Q: How does a nanobody grip a surface that mixes small hydrophobic side chains and exposed backbone with glutamates and arginines? The site is on the sulfur carrier protein ThiS from Streptomycetaceae.

Target: MTTTPLSVSVSLNGEVRDVAPGTTLGALVATLTTAHSGVAAALNETVVPRTRWSSTALGAGDRVEVLTAVQGG

Starting nanobody: EVQLLESGGGEVQPGGSLRLSCAASGFLSDDTWSSWYRQAPGKQREWVSVIEPDGDIFYAESVKGRFTISRDNAKNTLYLQMSSLRAEDTAVYYCAKIDESGPIDKEYWGQGTLVTVKP

Structure prediction before any mutation:
Amino acid sequence: MTTTPLSVSVSLNGEVRDVAPGTTLGALVATLTTAHSGVAAALNETVVPRTRWSSTALGAGDRVEVLTAVQGG
Amino acid sequence: EVQLLESGGGEVQPGGSLRLSCAASGFLSDDTWSSWYRQAPGKQREWVSVIEPDGDIFYAESVKGRFTISRDNAKNTLYLQMSSLRAEDTAVYYCAKIDESGPIDKEYWGQGTLVTVKP
Repeated sequence: MTTTPLSVSVSLNGEVRDVAPGTTLGALVATLTTAHSGVAAALNETVVPRTRWSSTALGAGDRVEVLTAVQGG
Repeated sequence: EVQLLESGGGEVQPGGSLRLSCAASGFLSDDTWSSWYRQAPGKQREWVSVIEPDGDIFYAESVKGRFTISRDNAKNTLYLQMSSLRAEDTAVYYCAKIDESGPIDKEYWGQGTLVTVKP
């Protein structure tokens, strides 16, 4: 038994995105931007601190919002 | 043992303004995320605005340009200035902070303050 599911469907900024099982929030954010500052992410309407991105696995139906820093609010 | 207390909610007409405050008691490190969330009746709670520990500020698209988050570190107080209020802004607003300085993050929530935008 070596066949694994090919993807898990999540929403990224309102659009469906298929990702490999086990994909983390950090990996998904990296597909949109390589910026190391001025970027935040929310999972299911809750902001996830950057330090948790690599340990936050995505599941089917998760809603991800990638945020860019506003220009001083 | 940190406690957060929101204030400043109330009734306001559409187009009006309110300033919410969140006073923190106890010590919060420099590695603290400060944020506002809101929950409208029948809806799930959603983020509104965040200040990261490094000072970067983020707003939900629905409030961008109308709400301003700020903080006064000397008073240990977080603010949300709300302007151009609309009926859809009616919700209980919560202050939340995450202190990342230790091996386990400490997450704190206030009890909420109600904002009602009357038609």

A: It has to cover the greasy parts while giving buried polar groups partners. Every structure and binding verdict here comes from a prediction, not a measurement. Numbering runs sequentially along each chain, with no antibody scheme. Each step edits the template, meaning the best binder so far.

Q: Binder F58 in CDR2 covers target G38, V39, A40, L67, T68 and A69, and I98 in CDR3 rests on target P49. Does F58→W/I98→Y leave binding unchanged?

A: No, predicted binding goes down, and the template stays. No reliable pose emerges, so contacts cannot say which larger ring is responsible.

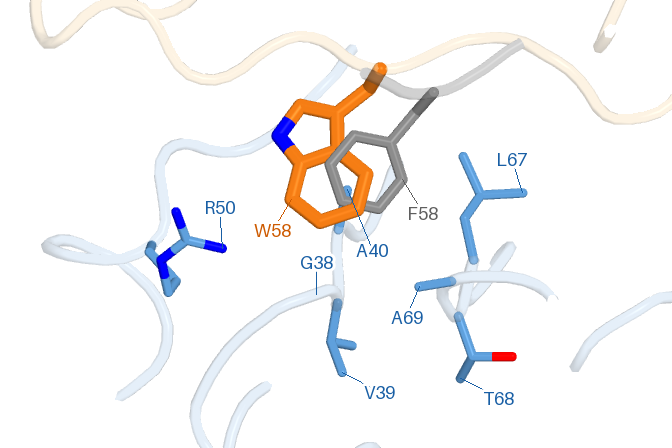
F58→W near target G38, A40 and L67, with the old side chain gray, the new one orange and target residues blue. Here and below, any dashes link polar atoms that lie close in one sampled model; the discussion ignores those that don't recur across predictions.

Q: Binder E107 in CDR3 has no steady contact. With the same edit at 58, is F58→W/E107→D better, worse or the same?

A: Better, as modelled, and it becomes the template. W58 covers the same patch, D107 forms a salt bridge with target R52, and binder I104 settles against that arginine. Binder D105 loses its bridge there, and binder I57 and Y59 release target V70. Since W58 appears in both steps, I98→Y is the likely liability in the first.

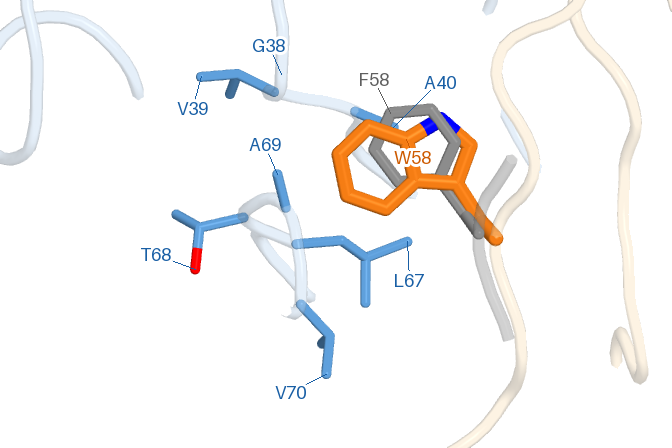
F58→W beside target G38 to A40 and L67 to V70.

Q: In CDR2, E52 bridges to target R50 and D56 grazes target G38. If built, would E52→Q/D56→E/I98→L beat the template?

A: Probably not; it is predicted to fall short. Q52 and E56 hydrogen-bond to the backbone of target V39 and G38 respectively, and L98 touches target P49 and R52. Those contacts may not repay the lost charge pair with R50.

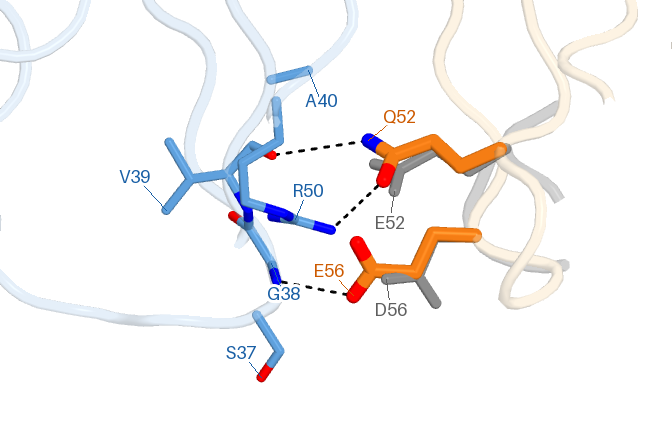
E52→Q/D56→E near target G38, V39 and R50.

Q: W33 in CDR1 lies on target V47 and P49, sharing the proline with binder I98. Before I order W33→F/D56→S/I98→D, does it hurt?

A: Yes, predicted binding suffers badly, with no dependable pose. A carboxylate against the nonpolar proline ring is a plausible cause, though it is not isolated.

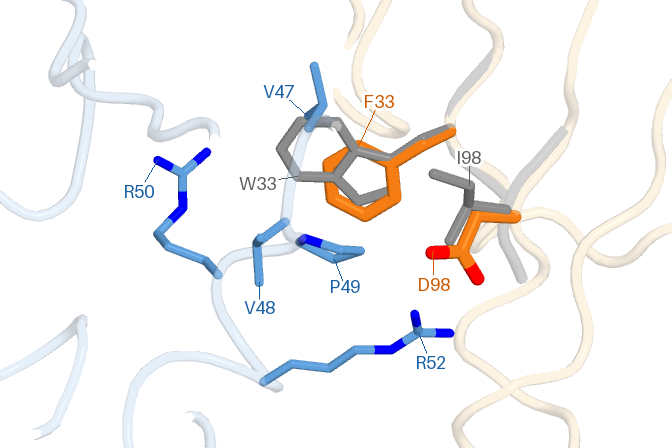
W33→F/I98→D laid onto the template's pose, near target V47 and P49.

Q: Binder W58 spans its broad patch, and I104 leans on target R52. Does W58→V/I104→Y leave binding unchanged?

A: No, computed binding drops sharply, and the placement is uncertain. Valine is probably too small to cover what the indole does.

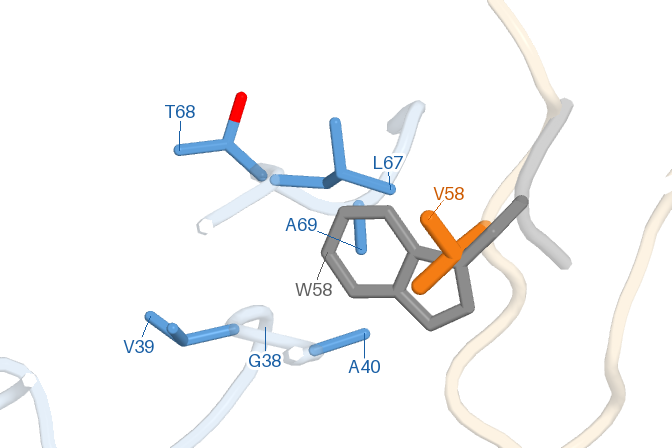
W58→V facing target G38 to A40 and L67 to A69.

Q: V50 in CDR2 touches target V47, while D99 in CDR3 skims target R52. How does V50→Y/D99→W compare with the template?

A: Far worse in the prediction, with no trustworthy pose. Either bulky ring could crowd the interface.

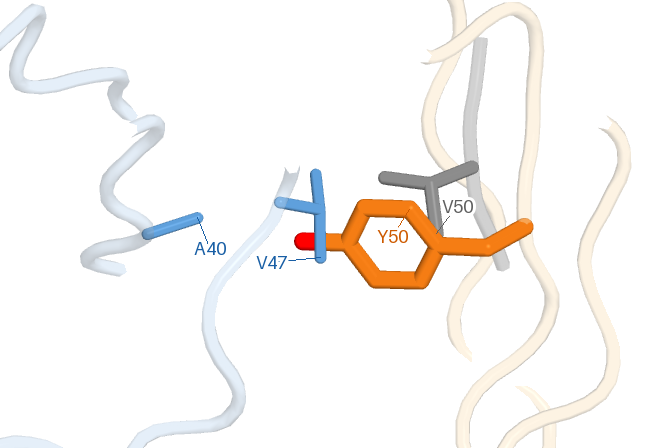
V50→Y beside target A40 and V47.

Q: P103 in CDR3 brushes target R52, the partner of binder D107. With a smaller change at 50, would V50→L/P103→Q/D107→S beat the template?

A: Probably not; weaker binding is expected. L50 still meets target V47, but Q103 and S107 find no steady partner. The binder shifts, and its framework Y37 loses target T46 and the backbone bond to V47. Extra bulk or the missing salt bridge could be responsible.

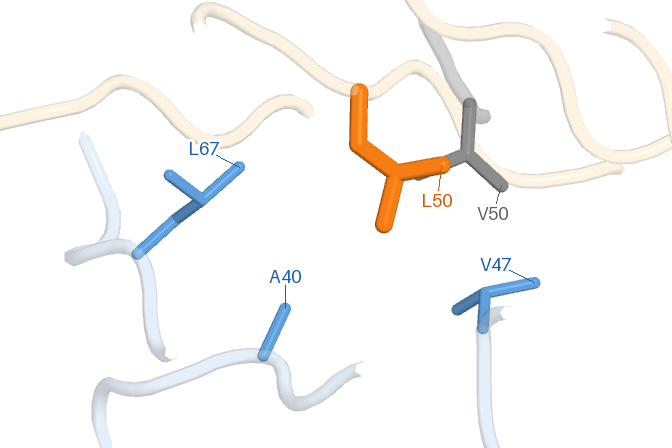
V50→L near target A40, V47 and L67.

Q: E100 in CDR3 lies against target T51 and P49, the proline that binder W33 and I98 also touch. Would W33→F/I98→V/E100→I hurt binding?

A: Yes, modelled binding suffers, and no clear pose results. Trimming two side chains around the proline may loosen the fit.

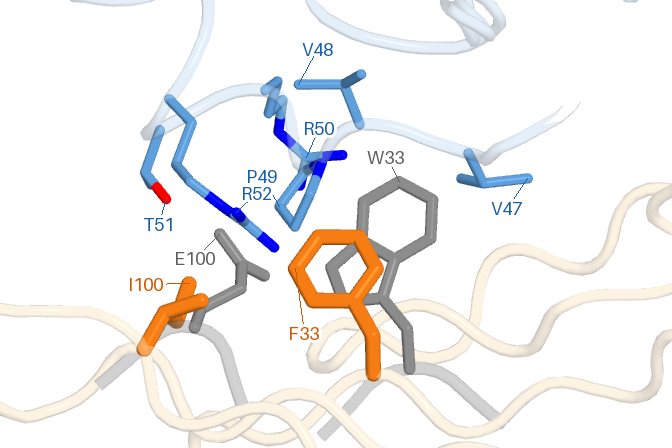
W33→F/E100→I near target V47, P49 and T51.

Q: Binder D56, E100 and D107 meet target G38, the P49 and T51 pair, and R52 respectively. Does D56→E/E100→S/D107→K leave binding as it is?

A: No, predicted binding falls. E56 bonds to the backbone of target G38, while the backbones of binder S100 and G102 bond to target R52, and binder D105 regains its bridge. K107 holds nothing steadily, so reversing the charge near an arginine may outweigh those gains.

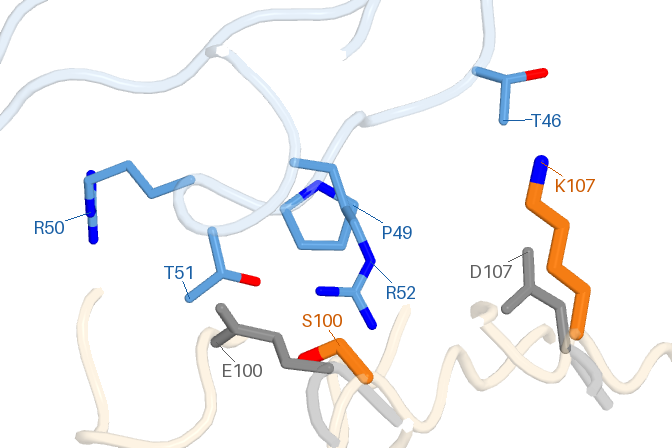
E100→S/D107→K near target P49, T51 and R52.

Q: Binder D99 and P103 only graze target R52, while D107 pairs with it. Is D99→N/P103→E/D107→F better, worse or the same?

A: Much worse, by prediction, and without a reliable pose. The new glutamate apparently cannot stand in for the two aspartates.

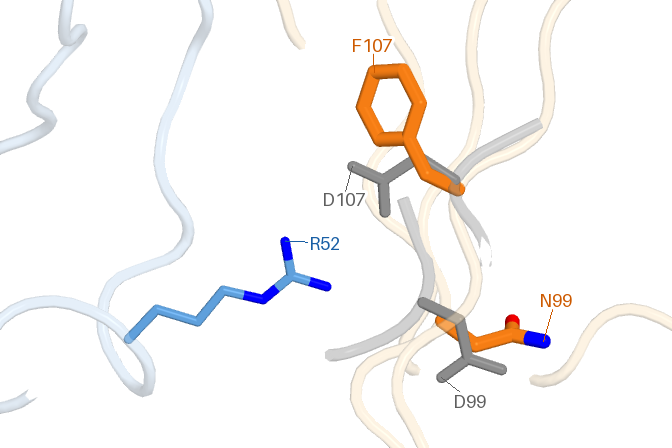
D99→N/D107→F laid onto the template's pose, beside target R52.

Q: Binder E52 pairs with target R50, and I98 and E100 both touch target P49. Would E52→K/I98→T/E100→D outdo the template?

A: Probably not; it is predicted to fall far short, with its placement unresolved. Lysine may repel target R50, and the shorter polar side chains may cover the proline poorly.

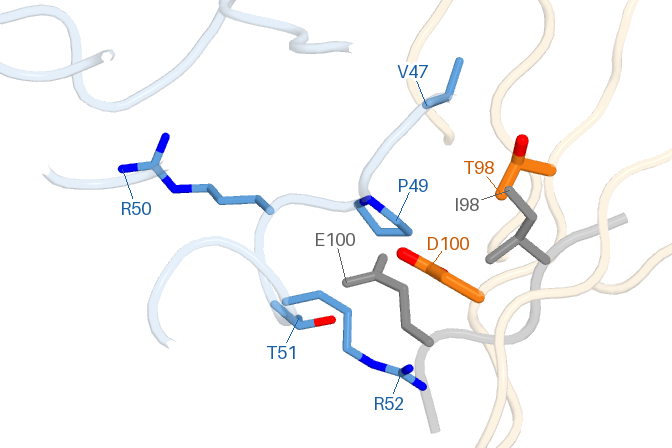
I98→T/E100→D near target P49, R50 and T51.

Q: E100→D/D107→N shortens the side chain on target P49 and T51 and neutralizes a partner of target R52. Does it hurt?

A: Yes, computed binding suffers severely. There is no credible pose to inspect, but lost reach, lost charge or both could explain it.

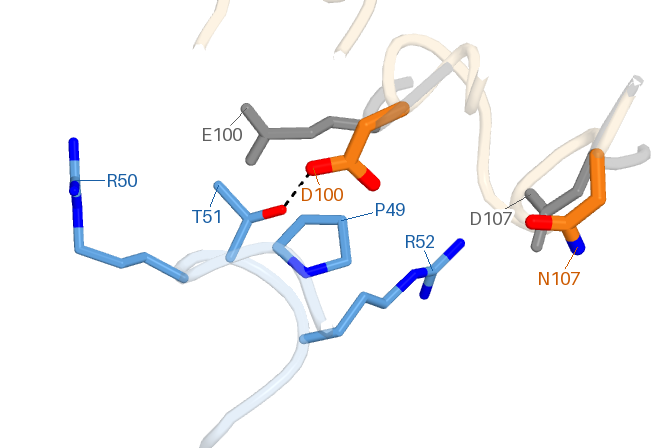
E100→D/D107→N near target P49 to R52.

Q: Binder E52, D56 and I104 meet target R50, G38 and R52 respectively. Does E52→D/D56→E/I104→Y leave binding unchanged?

A: No, predicted binding goes up, making this the template. D52 keeps the bridge to target R50, binder D54 adds another, and binder W33 now lies against that arginine. E56 skims target G38 and A69, W58 leaves A69, and Y104 has no steady contact. The shorter acid may let neighbours gather around R50. Tolerance of Y104 also points to W58→V as the earlier problem.

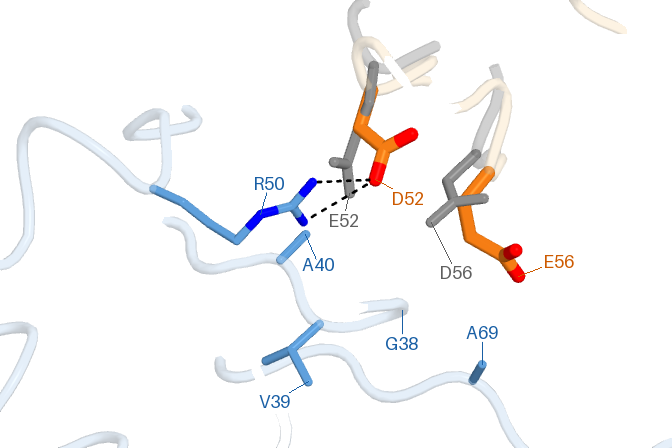
E52→D/D56→E near target G38, R50 and A69.

Q: Binder W33 now touches target A40, V47, P49 and R50, while K106 in CDR3 has no stable partner. Where does W33→D/K106→Y stand against the template?

A: Far below it in predicted binding, with no settled pose. Replacing a large ring with a small acid probably strips cover from a mostly nonpolar patch.

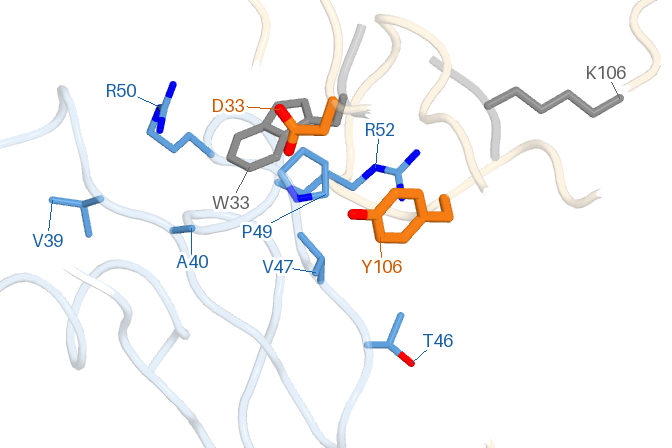
W33→D/K106→Y laid onto the template's pose, near target V47, P49 and R50.

Q: Binder D105 and D107 both bridge to target R52 in this template. If built, would D105→E/D107→K beat it?

A: Probably not; it is modelled as weaker. The pose moves, E105 only brushes target P49 and R52, and K107 makes no lasting contact. Losing both bridges is the likely cost.

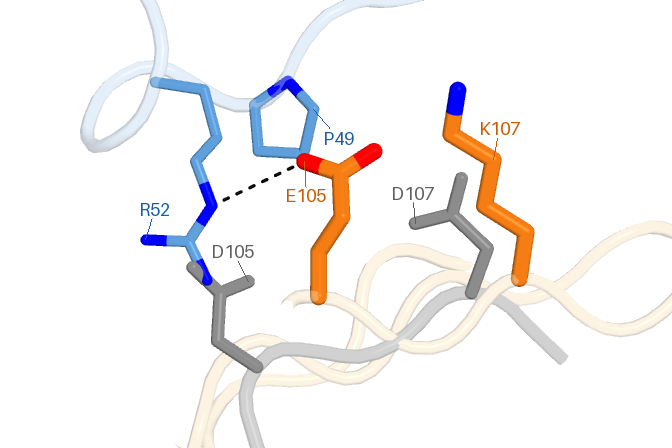
D105→E/D107→K beside target P49 and R52.

Q: Binder W33 covers its patch, E56 skims target G38 and A69, and E100 touches target P49 while hydrogen-bonding to R50 and T51. Before I order W33→Y/E56→D/E100→T, does it hurt?

A: No, it is predicted to help, and it becomes the template. Y33 keeps target P49 and bonds to the R50 backbone, while D56 bonds to the backbone of target G38. T100 rests on target P49 and T51, and binder D105 gains a bond to T51. Both salt bridges to target R50 disappear. The new hydrogen bonds may compensate, but no single edit can take the credit.

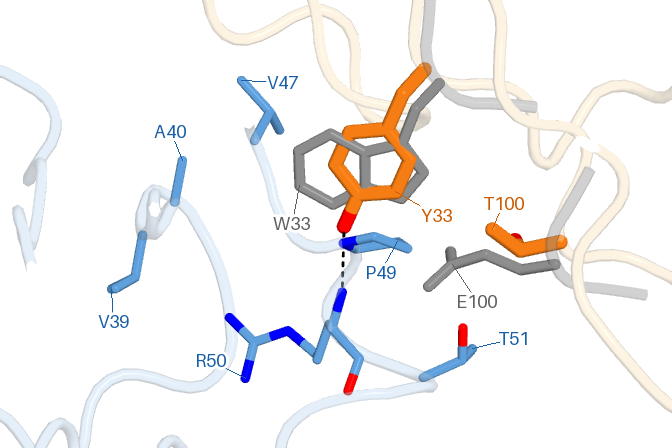
W33→Y/E100→T near target P49, R50 and T51.

Q: Which design is best overall?

A: This one, carrying W33→Y/E52→D/F58→W/E100→T/I104→Y/E107→D, with position 56 back at aspartate. Its predicted binding is far better than the start's, with moderate confidence in the interface.

Final nanobody: EVQLLESGGGEVQPGGSLRLSCAASGFLSDDTYSSWYRQAPGKQREWVSVIDPDGDIWYAESVKGRFTISRDNAKNTLYLQMSSLRAEDTAVYYCAKIDTSGPYDKDYWGQGTLVTVKP

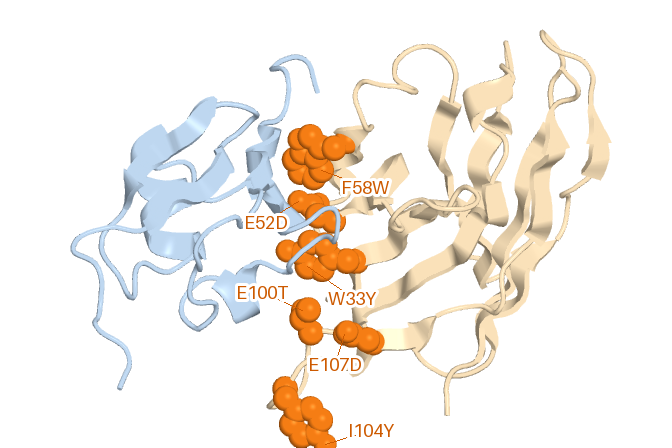
The final complex, with the target pale blue, the binder pale orange and side chains that differ from the start as orange spheres.

Q: What does this target want from a binder?

A: The predictions favor a large aromatic at binder 58, over target G38 to A40 and L67 to A69. Around target V47 and P49, they favor tyrosine or tryptophan at binder 33, valine at 50, isoleucine at 98 and threonine or glutamate at 100. The unedited framework residues Y37, Q44, E46 and W47 hold the target's N44 to V47 stretch, partly through backbone hydrogen bonds.

Acids are favored at binder 52 and 107, near target R50 and R52, although neither keeps its salt bridge in the final model. The predictions argue against aspartate at binder 33, 98 or 100, extra bulk at 50, a small residue at 58, and neutral or positive residues at 52 and 107. Because the edits come in groups, each preference remains an inference.